Interviewer: Part of this target's surface is greasy side chains on helices, and beside them lie loops full of polar groups and exposed backbone. How can one binder satisfy both? The target is an ATPase AAA-type core domain-containing protein from Dysgonomonas sp., and the sequence may be only one domain of it: MVIEQLYYYATHNPSFAGDLNKGILLQGKYGCGKTILLETYSLLHNHIVKKFCLNQPLLLFIKSVELQEQIIRQSVKMFVQRPLIIDEFGREPKTAQDYGNINRPISELLSLRSDAGTLTHGTTNFILDTLSSEEFYGRMIGYRLKAMFNFITLQGESRRH
The starting binder is a nanobody, numbered straight along its chain: QVQLVESGGGLVQAGDSLRLSCAASGRTFSVYTMGWFRQAPGKERERVASINRGGDYTDYADSVKGRFTISRDNAKRTLYLQMNTLKPEDTAVYYCAAINLLGSVYWGQGTQVTVSS

A model of the two together, with the target as the first chain:
């Protein structure tokens, strides 16, 4: 089911239910394995890059909080063109102070990456309606998320003992 | 599955140029890493050139650097190899390859390139 779809995605199989040209956004509860699945995907991707495309930037796996800090420190430009997996969408502070200005680093990045068509993947604990709310990314970024991603919900069952 | 058909091979003289084409069937061409490989008689198949899905990163075997250029047109589902300054050592069957993220390779049937002295 979800694993089969991710296998189809990795093998570029047209049986994949979504759009192979879009990234993957894994949605689900904490501890359902989203992070491990996309970490594994990044290793597979980077193996092929290292083997066949030596000068290509590797797929960067980074938490949304850390990415926001890196954007503030360096600039959003550094992250528009490289392939990314953004772990834990929505967990970062939505605004950041930048020398007397309020800005929204992750929202700005998502908008720029959507316009550029840059390969982007991610995980989130939030549903799209929540991510699209004014407290999160807002409606306009919500539309961009729809355009950027195949949304896959991971329905892991947590069992104790 | 992607299906690949090479064309453009032939018999040429040393110093000549050839342009190989690889036509792909199926809508998934644009997501594959692509490559050209070659196999001379009695030798193992070797990578000649490779190109990422976006076409903006390429890599070449040392023996062809500066002489060969790989490119792709995703709208036409076509991979190209421009081969300049051909040498007798370039004589081989040339194969188009589509490579997925698990490392599986889908091969074309090949096109013969023969370079005489």
């Amino acid at each position: 089911m979800v694993i089969e779809q991710l296998y189809y995605y990795a093998t570029h199989n047209p049986s994949f239910a979504g759009d192979l040209n879009k990234g993957i956004l894994l949605q689900g509860k904490y501890g359902c394995g989203k992070t491990i699945l996309l970490e594994t995907y990044s290793l597979l991707h980077n193996h092929i890059v290292k083997k066949f495309c030596l000068n290509q930037p590797l797929l960067l796996f980074i938490k949304s909080v850390e990415l926001q800090e890196q954007i503030i420190r360096q600039s959003v430009k550094m992250f528009v063109q490289r392939p990314l997996i953004i772990d834990e969408f929505g967990r970062e502070p939505k605004t950041a102070q930048d020398y007397g200005n309020i800005n929204r680093p992750i929202s700005e990045l998502l908008s720029l990456r959507s316009d550029a068509g840059t390969l982007t993947h991610g995980t989130t604990n939030f549903i799209l309606d929540t991510l699209s709310s004014e407290e999160f990314y807002g409606r306009m970024i919500g539309y961009r998320l729809k355009a950027m991603f195949n949304f896959i919900t991971l329905q892991g069952e947590s069992r104790r003992h | 599955q992607v299906q690949l058909v090479e064309s453009g091979g032939g018999l040429v003289q040393a110093g000549d140029s050839l342009r190989l084409s690889c036509a792909a069937s199926g809508r998934t061409f644009s997501v594959y890493t692509m490559g050209w490989f070659r196999q001379a008689p009695g030798k193992e198949r070797e990578r000649v050139a490779s190109i990422n899905r976006g076409g903006d990163y390429t890599d070449y075997a040392d023996s062809v650097k500066g002489r060969f250029t790989i490119s792709r047109d995703n709208a036409k589902r076509t991979l190209y190899l421009q081969m300049n300054t051909l040498k007798p050592e370039d004589t081989a069957v040339y194969y188009c390859a589509a490579i997925n993220l698990l490392g599986s390779v889908y091969w074309g049937q090949g096109t013969q390139v023969t370079v005489s002295s």

Designer: Its three loops divide the work. CDR1 sits by the target's His12 to Asn21, CDR2 by Phe52 to Pro57, and CDR3 over the helices, near Tyr7, Ala10 and Phe52. Nothing here has been tested at the bench: the structures and the effects on binding are all a model's predictions.

Interviewer: Trial 1 is V31S + N52R. In CDR1, Val31 packs against the target's His12, Leu20 and Asn21 and makes a backbone hydrogen bond to His12. In CDR2, Asn52 hydrogen-bonds to Gln56. Tighter or looser predicted binding?

Designer: Looser, by a large margin, so the start remains the running best. The model can't place this variant with confidence, so there are no new contacts to read. Ser31 is smaller and more polar than valine, which may cost grip on Leu20, but Arg52 could equally be at fault.

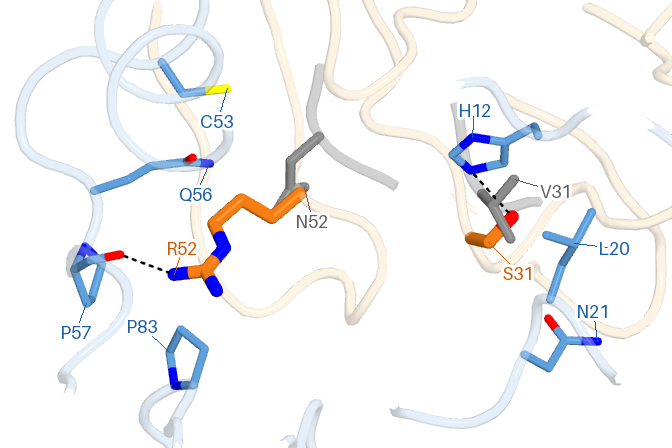
V31S + N52R near the target's His12, Leu20, Asn21 and Gln56, with the old side chains in gray, the new in orange and the target in blue. Dashes in these pictures mark polar contacts in a single prediction; the text goes by what most predictions agree on, which may be fewer bonds.

Interviewer: Trial 2 is N52D + D59T, both in CDR2. Asn52 still bonds to Gln56, and Asp59 packs on the target's Leu54. Is this a predicted improvement?

Designer: Yes, a plain improvement, and both replacements carry forward. Asp52 keeps touching Gln56 but loses the hydrogen bond, while the binder's Thr33 gains one to the same residue. Thr59 touches Leu54 and Asn55. Probably threonine suits greasy Leu54 better than a charged aspartate does, though the pair was never separated.

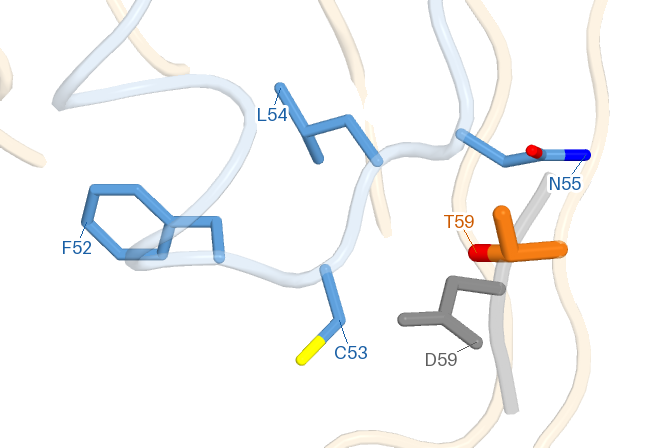
D59T beside the target's Phe52, Cys53, Leu54 and Asn55.

Interviewer: Trial 3 is R53K + I99L + G103R. The side chain of Arg53, in CDR2, hydrogen-bonds to the backbone of the target's Leu20. In CDR3, Ile99 packs on Phe52, and Gly103 lies just within reach of Ile48 and Phe52. Does the trio have better predicted affinity than the running best?

Designer: No, much poorer affinity, and the running best stands. The modelled complex is too uncertain to show what the new side chains touch. One likely problem is Arg103, which would bring bulk and charge to a greasy spot.

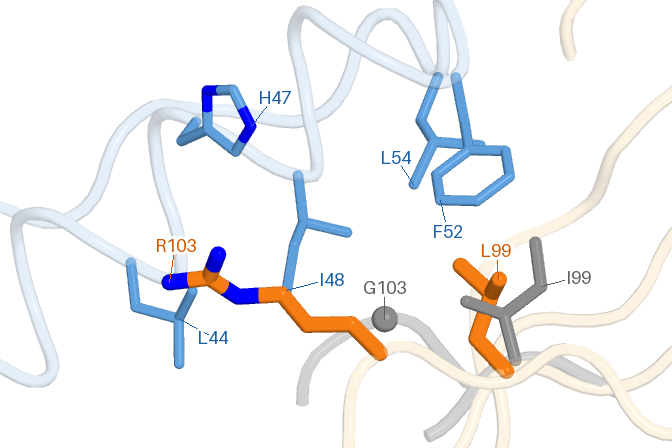
I99L + G103R, laid onto the earlier pose, near the target's Ile48, Phe52 and Leu54.

Interviewer: Trial 4 is S50R + R53K + L101Y. Ser50 sits at the edge of the target's Cys53 and Leu54, and Arg53 holds the Leu20 backbone. Leu101, in CDR3, packs on Tyr9, Ala10, His12 and Tyr41, and pairs backbone to backbone with Ala10. What is predicted to happen to binding?

Designer: It gets much weaker, and nothing is kept. Again there is no trustworthy placement. Arg50 and Tyr101 are both far bulkier than what they replace, so crowding is a fair guess. R53K is present in both this trial and the last, but never alone.

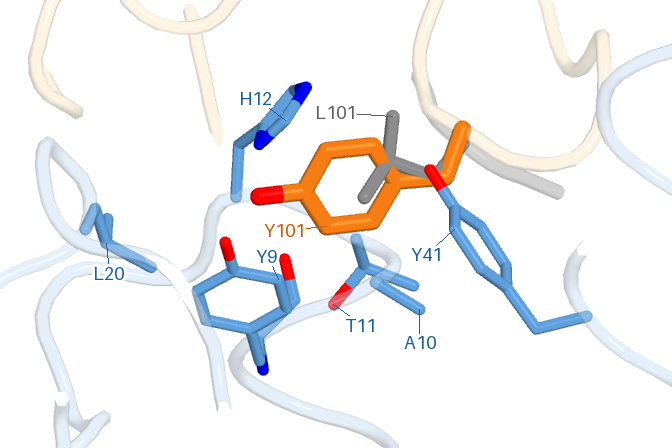
L101Y, laid onto the earlier pose, near the target's Tyr9, Ala10, His12 and Tyr41.

Interviewer: Trial 5 is S30T + Y57R + T59F. Ser30, in CDR1, is just in range of the target's Asn21. Tyr57 packs on Gln56 and Pro57, and Thr59 on Leu54 and Asn55. Does this variant bind more tightly than the running best, by prediction?

Designer: No, far less tightly, so the running best is unchanged. The model doesn't settle on an interface. Arg57 gives up an aromatic ring that lies against Pro57, which may matter, but any of the three could be responsible.

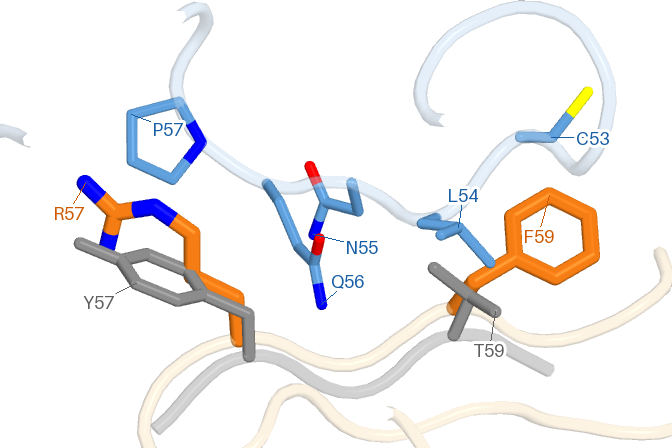
Y57R + T59F near the target's Leu54, Asn55, Gln56 and Pro57.

Interviewer: Trial 6 is Y32L + R53Y + V105M. Tyr32, in CDR1, packs on the target's His12, Arg53 bonds to the Leu20 backbone, and Val105, in CDR3, packs on Phe52. Tighter or looser?

Designer: Looser, and heavily so in the model's ranking; the running best holds. The new contacts can't be read reliably. Leu32 has no aromatic ring to set against His12, and Tyr53 lacks arginine's charge. Either could contribute.

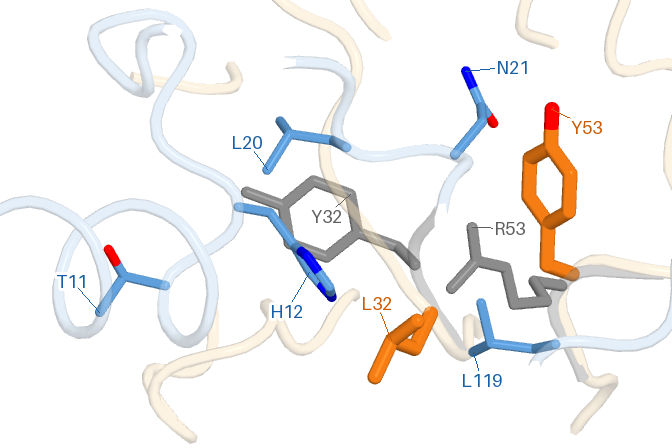
Y32L + R53Y, laid onto the earlier pose, near the target's His12, Leu20, Asn21 and Leu119.

Interviewer: Trial 7 is T33I + I99F + N100S. Thr33 packs on the target's Leu54 and hydrogen-bonds to Gln56. Ile99 packs on Phe52, and Asn100 on Thr11 and His12. Is this a predicted improvement?

Designer: Yes, a plain one, and all three carry forward. Phe99 now reaches Ile48, Phe52 and Leu54, probably because its larger ring covers more greasy surface. Ile33 has only marginal contacts, and Ser100 keeps Thr11 but not His12. Elsewhere, the binder's Arg47 and Ser50 gain hydrogen bonds to the backbones of Cys53 and Leu54, while Asp52 loses its contact with Gln56.

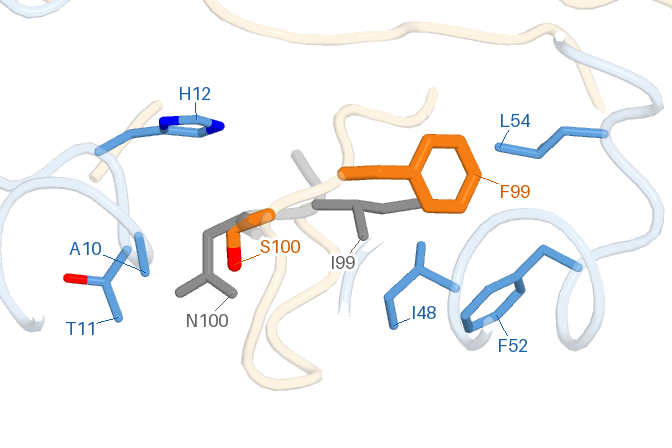
I99F + N100S near the target's Thr11, His12, Ile48, Phe52 and Leu54.

Interviewer: Trial 8 is F99H + G103R. Phe99 covers those three greasy residues, and Gly103 lies near the target's Ile48. Better predicted affinity than the running best?

Designer: No, much poorer, and neither replacement is kept. No dependable pose emerges. Histidine is more polar than phenylalanine, and arginine is charged, so both probably sit badly beside greasy side chains.

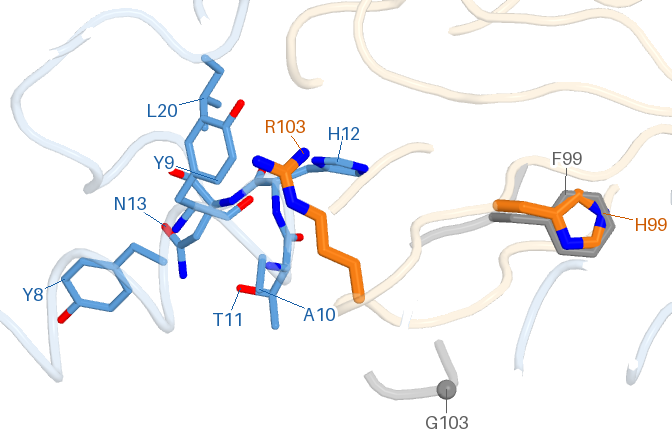
F99H + G103R, laid onto the earlier pose, with the target's Tyr9, Ala10, Thr11 and His12 among the residues drawn.

Interviewer: Trial 9 is S30Y + Y57W. Ser30 now hydrogen-bonds to the target's Asn21. Tyr57 packs on Gln56 and Pro57, and its backbone bonds to Gln56. What should binding do?

Designer: It is predicted to weaken greatly, and the running best stays put. The model offers no firm interface. Trp57 is still aromatic, so a lost ring can't be the explanation. Both newcomers are larger, and one or both may not fit.

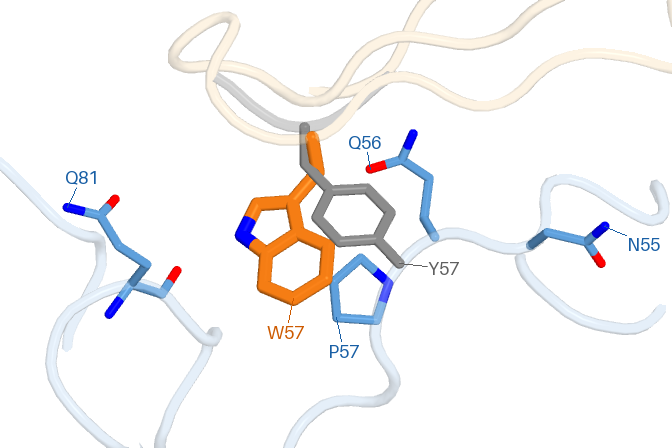
Y57W, laid onto the earlier pose, near the target's Asn55, Gln56, Pro57 and Gln81.

Interviewer: Trial 10 is V31T + Y57F. Val31 packs on the target's His12, Leu20 and Asn21, and Tyr57 has the contacts just described. Does the pair bind more tightly than the running best?

Designer: Yes, plainly more tightly by prediction, and both carry forward. Thr31 makes two hydrogen bonds to His12, one from its backbone, and still packs on Leu20. Phe57 keeps its backbone bond to Gln56 and packs on Pro57 and Gln81. Threonine may help by adding a polar group while staying compact, but the credit can't be divided.

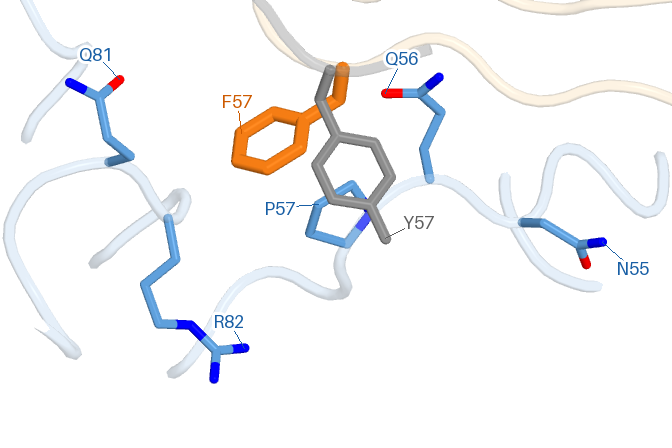
Y57F near the target's Gln56, Pro57, Gln81 and Arg82.

Interviewer: Trial 11 is I51Q + T59F. Ile51, in CDR2, only grazes the target's Gln56. Thr59 packs on Asn55, and its side chain hydrogen-bonds to the Leu54 backbone. Tighter or looser?

Designer: Looser, with a large predicted loss, so neither is adopted. The new arrangement is unresolved. Phe59 can't make threonine's side-chain hydrogen bond, which may be part of it.

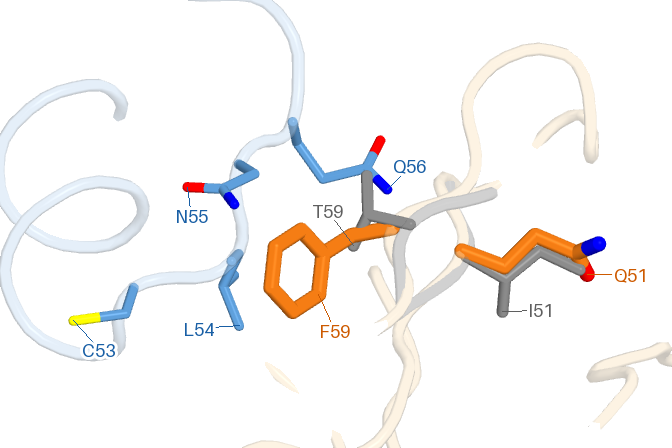
I51Q + T59F, laid onto the earlier pose, near the target's Cys53, Leu54, Asn55 and Gln56.

Interviewer: Trial 12 is R27G + F99E. Arg27, in CDR1, is at the fringe of the target's Pro14, and Phe99 packs on Ile48, Phe52 and Leu54. An improvement, by prediction?

Designer: No, a severe regression, and the running best remains. The model finds no convincing pose. Glu99 would put a negative charge among greasy side chains, the likelier problem of the two.

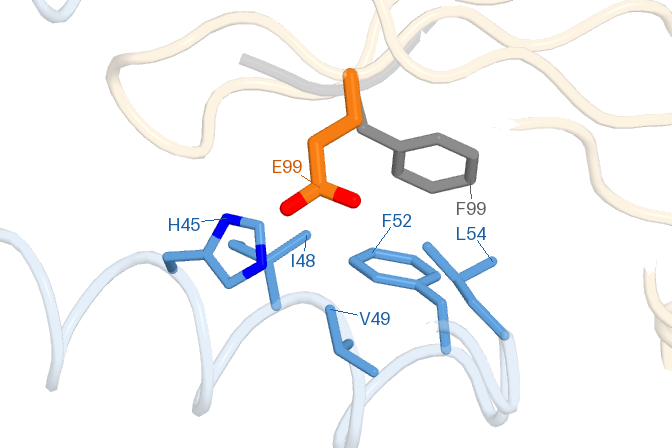
F99E, laid onto the earlier pose, near the target's Ile48, Phe52 and Leu54.

Interviewer: Trial 13 is T28H + Y32V + I51T. Thr28 packs on the target's Pro14, Tyr32 on His12, and Ile51 sits near Gln56. Better predicted affinity than the running best?

Designer: No, much poorer, and nothing carries forward. Here there is a pose, but the binder has shifted. His28 is merely near Asn13, Val32 has slight contacts with Ala10, Thr11 and Ile48, and Thr51 remains near Gln56. Thr31 loses both bonds to His12, and Ser30 loses its bond to Asn21. Losing Tyr32's ring against His12 may contribute.

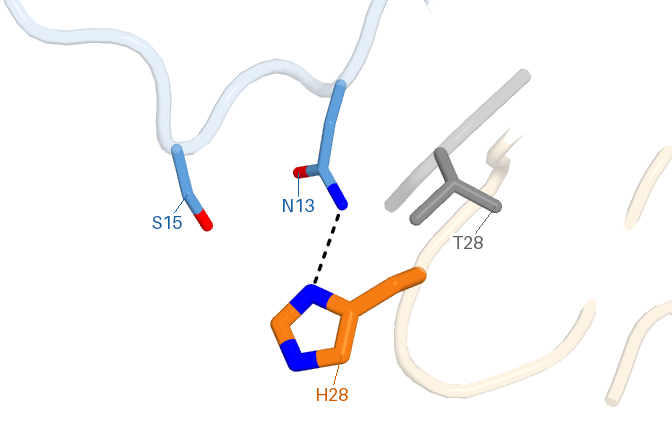
T28H near the target's Asn13 and Ser15, with the old binder laid onto the new pose.

Interviewer: Trial 14 is I51L + D56S + F57L. Ile51 is near the target's Gln56, Asp56 near Gln81, and Phe57 packs on Pro57 and Gln81 with a backbone bond to Gln56. What happens to binding?

Designer: It is predicted to get plainly weaker, though not drastically; the running best stays. Leu51 sits much as before, and Ser56 even gains a hydrogen bond to Gln81. Leu57 keeps the backbone bond and Pro57 but loses Gln81. The missing ring may be the cost, but the contacts don't settle it.

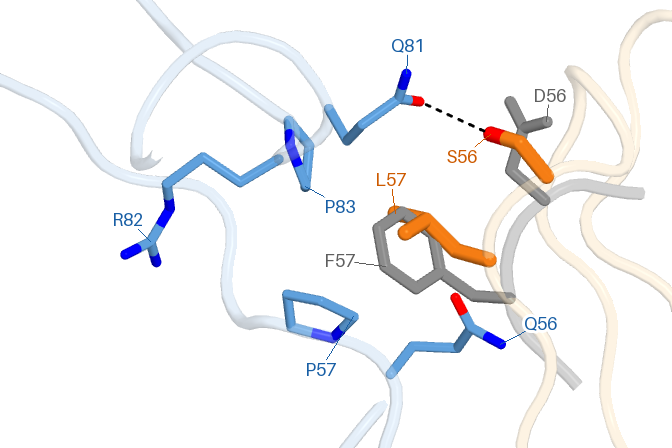
D56S + F57L near the target's Gln56, Pro57, Gln81 and Arg82.

Interviewer: Trial 15 is F99L + L102G. Phe99 has its three greasy partners, and Leu102, in CDR3, packs on the target's Tyr7, Ala10 and Thr11. Does this bind more tightly than the running best?

Designer: No, far less tightly in the model's estimate, and both are dropped. The pose is too doubtful to interpret. Gly102 has no side chain to fill leucine's place, and Leu99 lacks the aromatic ring, so both probably cost packing.

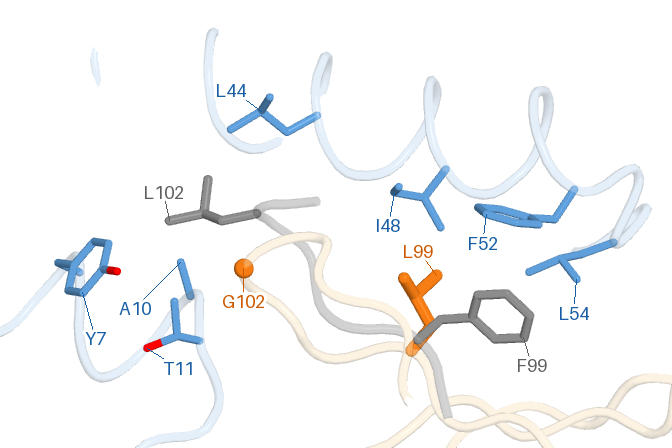
F99L + L102G, laid onto the earlier pose, near the target's Tyr7, Ala10, Ile48, Phe52 and Leu54.

Interviewer: Trial 16 is T31V + L102I. Thr31 makes its two bonds to the target's His12 and packs on Leu20, and Leu102 packs as before. Tighter or looser?

Designer: Looser, plainly, by prediction, so the running best is kept. Val31 retains the backbone bond and packs on His12, Leu20 and Asn21, but the side-chain bond is gone. Ile102 keeps its partners and adds Leu44. Packing therefore doesn't explain the drop; the lost hydrogen bond might.

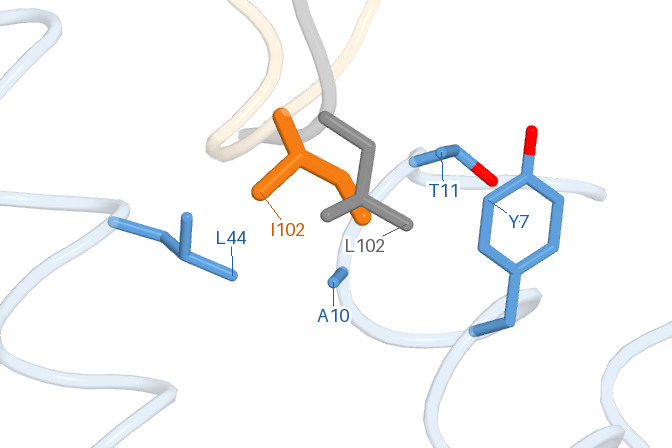
L102I near the target's Tyr7, Ala10, Thr11 and Leu44.

Interviewer: Which design is the overall best, then?

Designer: The one from trial 10, predicted to bind far better than the start. It carries V31T, T33I, N52D, Y57F, D59T, I99F and N100S: QVQLVESGGGLVQAGDSLRLSCAASGRTFSTYIMGWFRQAPGKERERVASIDRGGDFTTYADSVKGRFTISRDNAKRTLYLQMNTLKPEDTAVYYCAAFSLLGSVYWGQGTQVTVSS

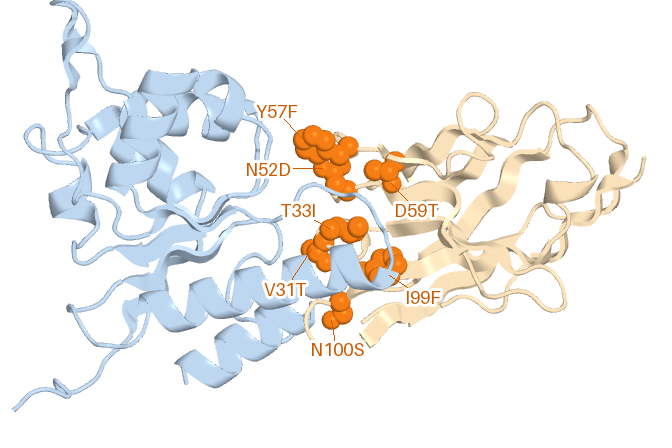
The whole final complex, with the target in pale blue, the binder in pale orange and the side chains that differ from the start as orange spheres.

Interviewer: So what does this target want from a binder?

Designer: The predictions favor a greasy CDR3 and compact, hydrogen-bonding side chains in the other loops. At 99, a phenylalanine suits the target's Ile48, Phe52 and Leu54; histidine, glutamate and leucine all came with large predicted losses, each alongside another replacement. Leucines at 101 and 102 cover Ala10 and its neighbors, and glycine at 103 is best left alone, since arginine was in two poor variants.

In CDR1, threonine at 31 serves both His12 and Leu20, and tyrosine at 32 faces His12. In CDR2, position 57 favors a phenylalanine against Pro57, with arginine, tryptophan and leucine all in weaker variants. Threonine at 59 and serine at 50 reach the Leu54 backbone, and arginine at 53 reaches that of Leu20. Phenylalanine at 59 and either lysine or tyrosine at 53 appeared only in variants that ranked far worse.

Avoid charge beside Phe52, and bulk where a small residue already fits. Most replacements were tried in company, so these are leanings, not proofs.